The target was a flavin reductase family protein from an unclassified Streptomyces.

Target sequence: MAASAHSTEAASDEDFRAAMAHLPTFVTVITTMSEQGPVGCTANALLSLSAQPPSLLVSLAQTSRTAGHIRRSGAFVVNALAQGQEELCRHFSAGDAKTRFDSVAHTLRHGQPVLTGAAVTVMCAVESVQPVRDHLLFVGRVLSSAYDEERQPVVYHGHRLLPVPTVQTAGL

Starting minibinder sequence: MKSEYDLFDFDELLSMTKEELKEYLMEELKKLRKENPGNLLFAVFTEEQFEEQIKYLVENFKDEDQFDFIQEFFWNLKYL

Predicted complex (target, then binder):
């Protein structure tokens, strides 16, 4: 009893989720093109995987309709949101893929939607997809990347979306 | 089609009136907020916006495609 209760308590979902809420995370929108037009979803599970070749990993829920479109298109764009784009975080998390781009400024680059004004954009070809538990892990081979030094990326930390200061102001 | 990752039962939701479904989903939202108050969506939706989103999902619920939209929103509440 005591050992089992201690072990269960030590691995509790509540403790883990509380810890993760205090770990700063990216706020991105992952976009791709479908036969019915551009689609995308909010994502905060991204990491740089390798520099040789340049590659990254994105984790999306198995039920994500955007994940399904990415598998079909073989490509995706990571759009790291900038200060002033916090509304896009909500917009792309709302669960209605058809209308998500009606009011969203974007361009097409190599046939893929790129959000206007993002702080960082990384265009990827899908190299592999691995189902792991309730998620799909996408390994993306980076085809191109861009950033705008005048746009402050947004992070999620402490229950808030916060801009990251520019290098010129970081000394305060 | 039923998946092991479904958060809801399609036939159960379909059997509800729209008012019952709205109340059911609002209760699920309240439960998820208690379980994970640090979820990203609680930082970007107001209470009014949550109610409007749930109202929208309920009003459009009629088939398996719309069921998937309900599930995607609640997956985001669970995992973002």

Every structure and binding outcome here was computed from modelled interfaces, and none was measured.

## Candidate 1

We begin with L14R+G38D+L40I. Predicted affinity for the target was maintained. Binder position 14 made no lasting contact as either residue. D38 kept glycine's backbone hydrogen bond to target Y156, touched A21 and hydrogen-bonded to H159, while I40 added target V27 to leucine's neighbours, C89, Y156 and L161. However, binder N36 lost touch with target R17. The starting design remained the incumbent.

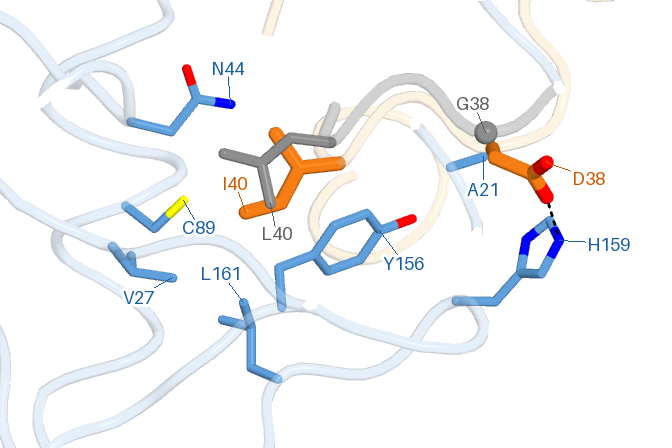
L40I and G38D near target V27, C89, Y156 and H159, with old side chains gray, new ones orange and target residues blue. Here and below, any dashes link polar atoms that lie close in one sampled model; some don't hold up in repeat predictions, and the text doesn't count them.

## Candidate 2

With Y5F+Q53R+E72P in place, predicted binding fell. Lacking a hydroxyl, F5 gave up the hydrogen bond to the target's R133 backbone, though it reached T63. R53 and P72 kept their predecessors' contacts with target A94 and G95. Proline may have distorted the binder's last helix, since nearby F69 lost its contact with target R65, and W75 its hydrogen bond to T63. The incumbent stayed.

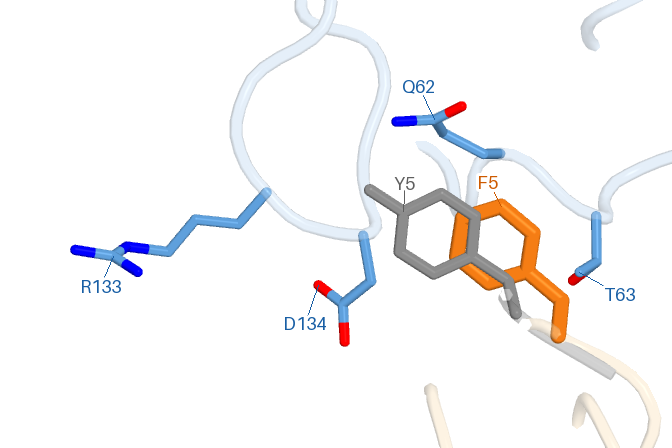
Y5F beside target Q62, T63, R133 and D134.

## Candidate 3

Once the binder took on L41E+Y79K+L80F, its predicted engagement was severely impaired, and the mutations were dropped. The complex could not be modelled reliably, so only the old contacts offered clues. Binder L41 had rested against target S93, Y79 against D134 and H135, and L80 against T42. Putting charges where a leucine and an aromatic ring had packed was a plausible cause, but the bulkier F80 could also have contributed.

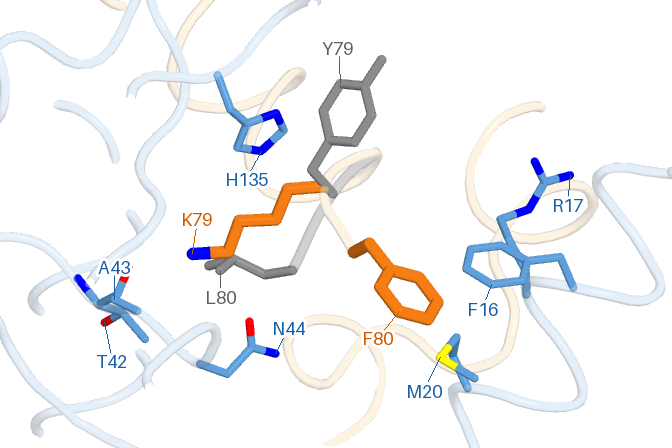
L80F and Y79K laid onto the earlier design's pose, near target T42, N44 and H135.

## Candidate 4

Next came F45Q+Q49F+E72D. Predicted affinity worsened sharply, with no trustworthy placement of the binder. In the incumbent, which stayed, F45 and Q49 both lay against target R90, and E72 against G95. Exchanging the ring and the amide may have spoiled the fit around the arginine, although the shortened acid at 72 could not be ruled out.

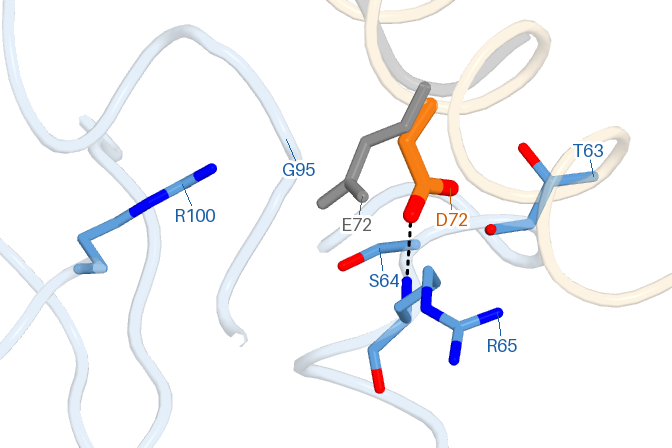
E72D near target T63, R65, G95 and R100.

## Candidate 5

With Y5F+L32F+N36Y in place, predicted binding rose. F5 again traded target R133 for T63 while keeping Q62 and D134. Y36 met target R17 as asparagine had, perhaps offering its ring as a broader surface for the arginine. Position 32 had no persistent target contact before or after. Elsewhere, binder A43 reached target R160 and Y79 reached A61. No single mutation could claim the gain, and all three entered the new incumbent.

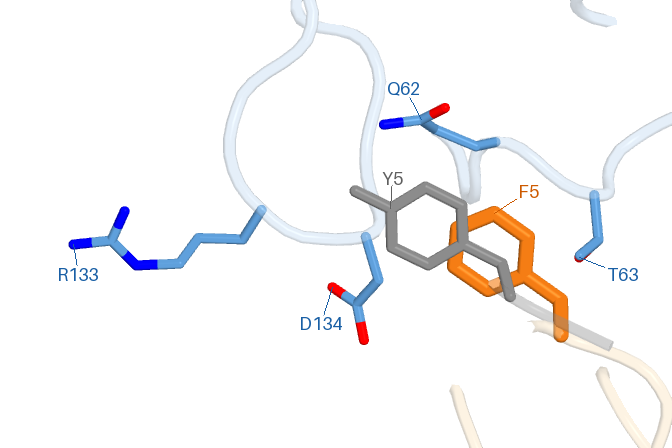
Y5F among target Q62, T63, R133 and D134.

## Candidate 6

Given F5Y+L41N+L57Y, the binder was expected to engage the target less well. Y5 recovered its hydrogen bond to the target's R133 backbone but left T63. N41 hydrogen-bonded to target S93, where leucine had simply packed, and position 57 only grazed A94 and G95 either way. Binder A43 lost target Y156 and R160. The new hydrogen bonds apparently did not make up for the lost packing, and the incumbent held.

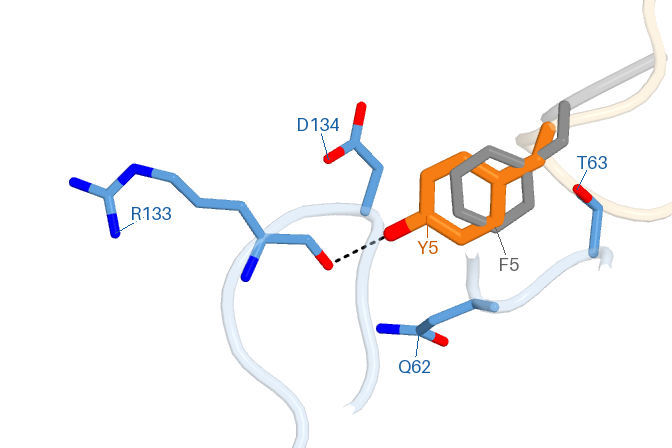
F5Y with target Q62, T63, R133 and D134.

## Candidate 7

This candidate carried L41E+V44M+Y79K. Predicted affinity dropped steeply, and no dependable complex emerged. Binder V44 had nestled among target C89, R90 and L161, where methionine might have been too long. But L41E and Y79K had also appeared together in candidate 3, with the same result, so suspicion fell mainly on one or both of those charges. Nothing was carried forward.

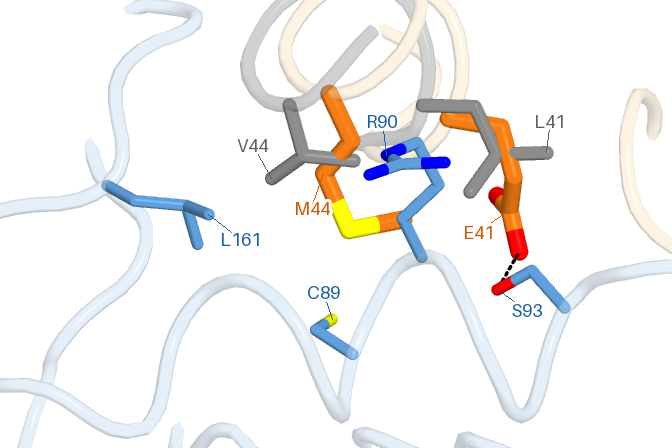
V44M and L41E near target C89, R90, S93 and L161.

## Candidate 8

With L40I alone in place, predicted binding stayed level. Isoleucine touched the same target residues as leucine: V27, C89, Y156 and L161. This largely hydrophobic patch seemed to accept either branching pattern. Binder Q53 lost its hydrogen bond to the target's A94 backbone at no evident cost, and the incumbent kept its leucine.

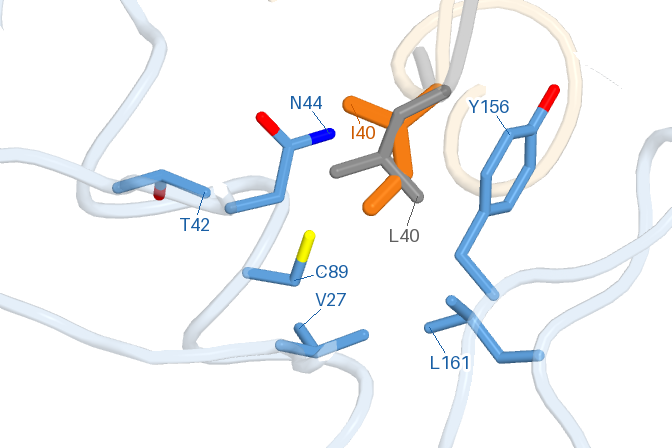
L40I amid target V27, C89, Y156 and L161.

## Candidate 9

When the binder took on P37T+A43D+V44L, its modelled engagement was impaired. T37 lost proline's backbone hydrogen bond to target H159. D43 hydrogen-bonded to target Y156 and H159 but let go of R160. L44 kept valine's neighbours without its backbone hydrogen bond to target R90. Larger side chains at 43 and 44 may have nudged this helix out of its seat. The incumbent was retained.

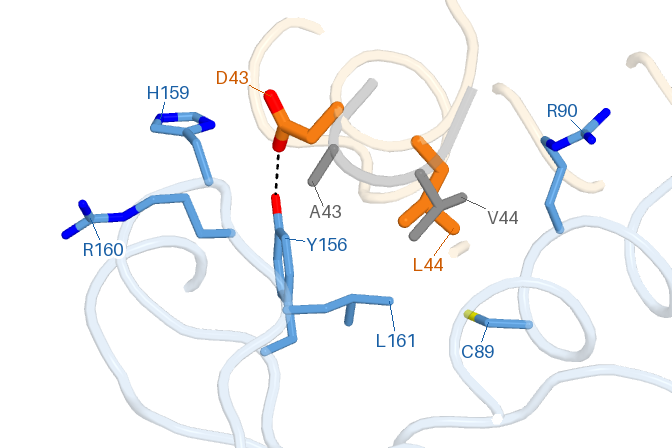
V44L and A43D near target C89, R90, Y156, H159, R160 and L161.

## Candidate 10

Then came L40S+F45W+W75T. Predicted affinity worsened greatly, and the candidate was discarded. Serine kept only target Y156 from leucine's patch, abandoning V27, C89 and L161. W45 stayed on target R90, reached A94 and hydrogen-bonded to S93, while T75 replaced tryptophan's packing against target T63 with a hydrogen bond. Losing nonpolar bulk at 40 and 75 probably outweighed those polar gains.

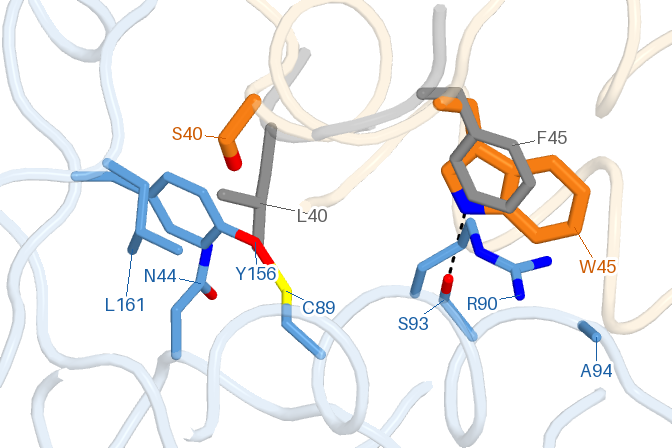
L40S and F45W near target C89, R90, S93, A94, Y156 and L161.

## Candidate 11

With F69N in place, predicted binding rose. Phenylalanine had lain across target R65, G95, D96 and A97, whereas asparagine hydrogen-bonded to R65. Nearby, binder D65 gained a salt bridge with target K98. A small amide seemed to suit this charged surface, with its exposed backbone, better than an aromatic ring did. Here the credit belonged to one mutation, and it joined the incumbent.

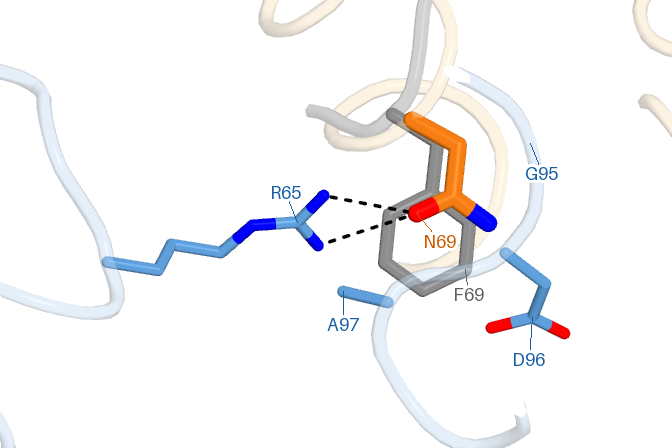
F69N beside target R65, G95, D96 and A97.

## Candidate 12

On acquiring E35Q+Y56Q+N69L, the binder was predicted to engage more weakly. Q35 kept the backbone hydrogen bond to target R17 but lost the salt bridge, and Q56 no longer reached target G95. L69 touched target D96 but could not supply asparagine's hydrogen bond to R65. The salt bridges from binder D65 to target K98 and from binder E72 to target R65 also vanished. This fitted a preference for polarity at 69, without isolating it. The incumbent stood.

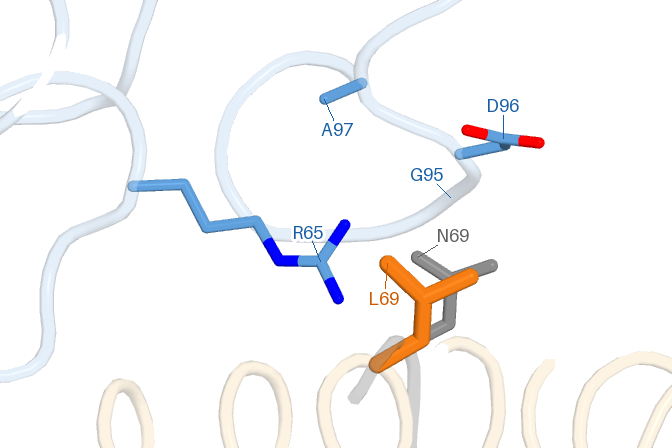
N69L near target R65, G95, D96 and A97.

## Candidate 13

The next mutations were D68H+E72D+N76W. Predicted affinity worsened. H68 made fuller contact with target R65 than aspartate had. The shorter D72 bonded to that arginine's backbone but lost glutamate's salt bridges to R65 and R100. W76 reached target C41 while surrendering the hydrogen bond to the S93 backbone. The added bulk seemed a poor exchange for well-placed polar groups, and the incumbent remained.

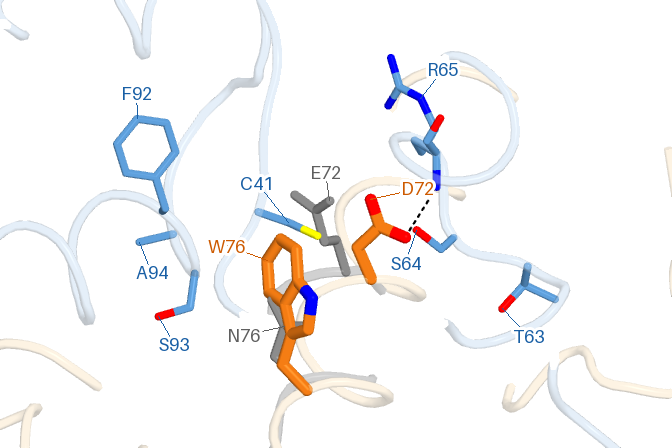
N76W and E72D near target C41, R65, S93 and A94.

## Candidate 14

With L40I placed in the incumbent that now carried N69, predicted binding stayed level. Isoleucine kept target V27, C89 and Y156 and added L161, which leucine did not reach in this background. The extra contact brought no clear benefit, again suggesting that the two side chains were interchangeable. The mutation was set aside.

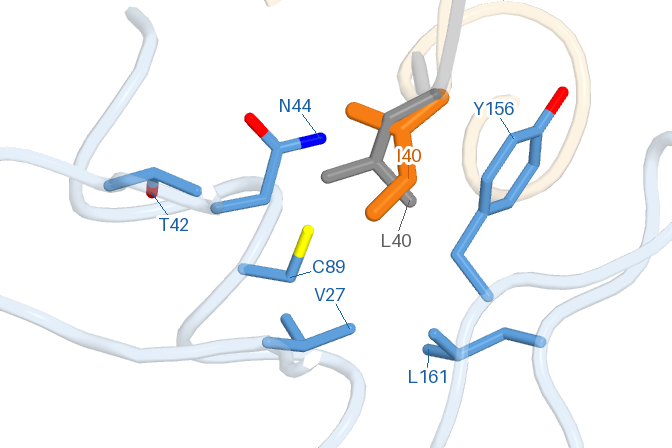
L40I facing target V27, C89, Y156 and L161.

## Candidate 15

After the binder took on L40T+F45L+N69F, its computed engagement was badly impaired. Threonine, like serine before it, kept target Y156 but lost V27 and C89. L45 still met target R90, although binder Q49 no longer did. F69 undid the earlier favorable mutation, replacing the hydrogen bond to target R65 with packing. That reversal and the underfilled hydrophobic patch probably both contributed. The incumbent was unchanged.

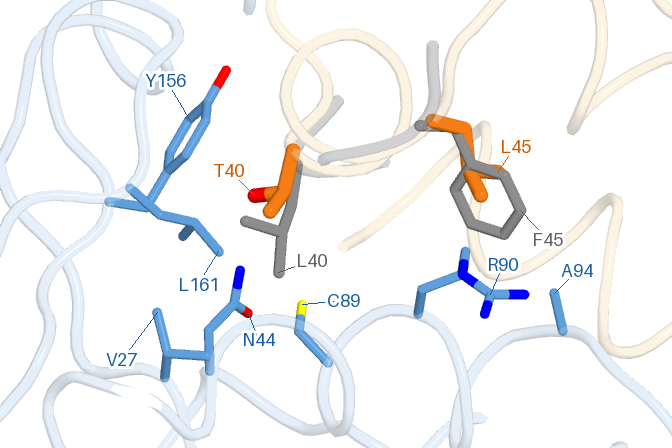
L40T and F45L near target V27, C89, R90, Y156 and L161.

## Candidate 16

This candidate combined G38D+L40I+Q53E. Predicted affinity improved, making it the incumbent. Where glycine had offered only a backbone bond to target Y156, D38 also touched R17, A18 and A21 and hydrogen-bonded to H159 and the A18 backbone. I40 reached target L161, and E53 stayed against A94 while adding a hydrogen bond to the G95 backbone.

L40I alone had been neutral, which pointed toward the acids. Yet G38D had brought no gain in candidate 1's combination, so the benefit may have depended on E53 or on the intervening mutations.

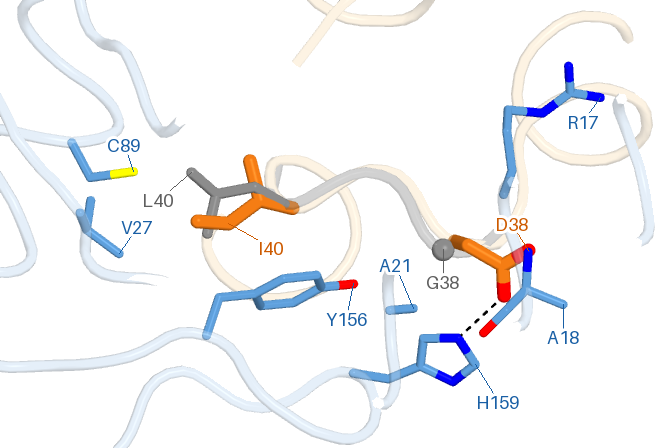
L40I and G38D near target R17, A18, A21, V27, C89, Y156 and H159.

## Candidate 17

With E35K in place, predicted binding stayed level. Glutamate's backbone had hydrogen-bonded to target R17, while lysine made no regular target contact. Even reversing the charge near an arginine made little difference, suggesting that this position was peripheral. The incumbent kept E35.

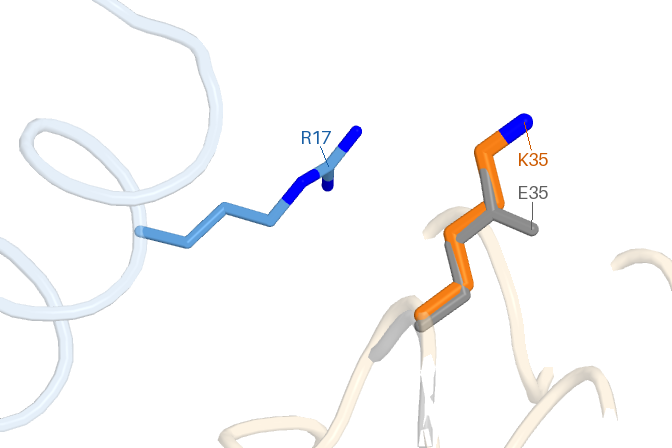
E35K beside target R17.

## What the target wanted

The best design was candidate 16, which differed from the start by Y5F+L32F+N36Y+G38D+L40I+Q53E+F69N. Its predicted binding was far better, and its interface was modelled with confidence.

Final sequence: MKSEFDLFDFDELLSMTKEELKEYLMEELKKFRKEYPDNILFAVFTEEQFEEEIKYLVENFKDEDQFDNIQEFFWNLKYL

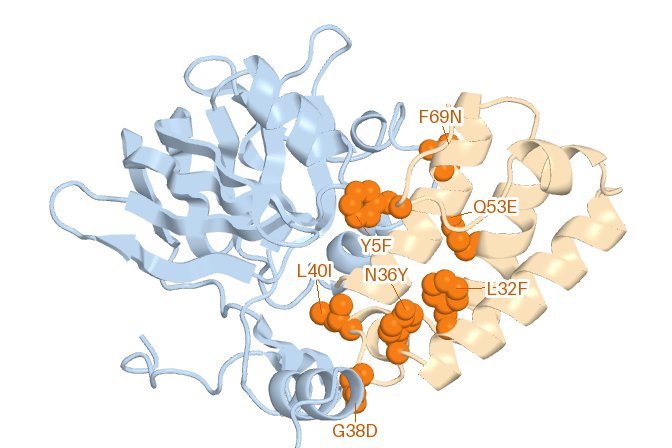
The whole final complex, with the target pale blue, the binder pale orange and side chains that differ from the start as orange spheres.

Around target V27, C89, Y156 and L161, the predictions favored leucine or isoleucine at binder position 40, with compact V44 alongside. The best design also kept L41 against target S93, and F45 and Q49 against R90. Its aromatic F5, W75 and Y79 covered the surface around target T63 and D134, while Y36 met R17.

Around target R65 and the stretch from S93 to R100, the predictions favored polar side chains of the right length. The clearest evidence was for asparagine at binder position 69. Support came only from combinations for E72 reaching target R65 and R100, for N76 and E53 bonding to the target's backbone, and for D38 beside target H159.

The predictions argued against small polar residues at binder position 40, charges at 41 and 79 together, and phenylalanine at 69. More tentatively, they disfavored proline or aspartate at 72 and extra bulk at 43, 44 and 76. Overall, they favored a binder that kept the hydrophobic patch filled and met the target's charged loop region with hydrogen bonds and salt bridges.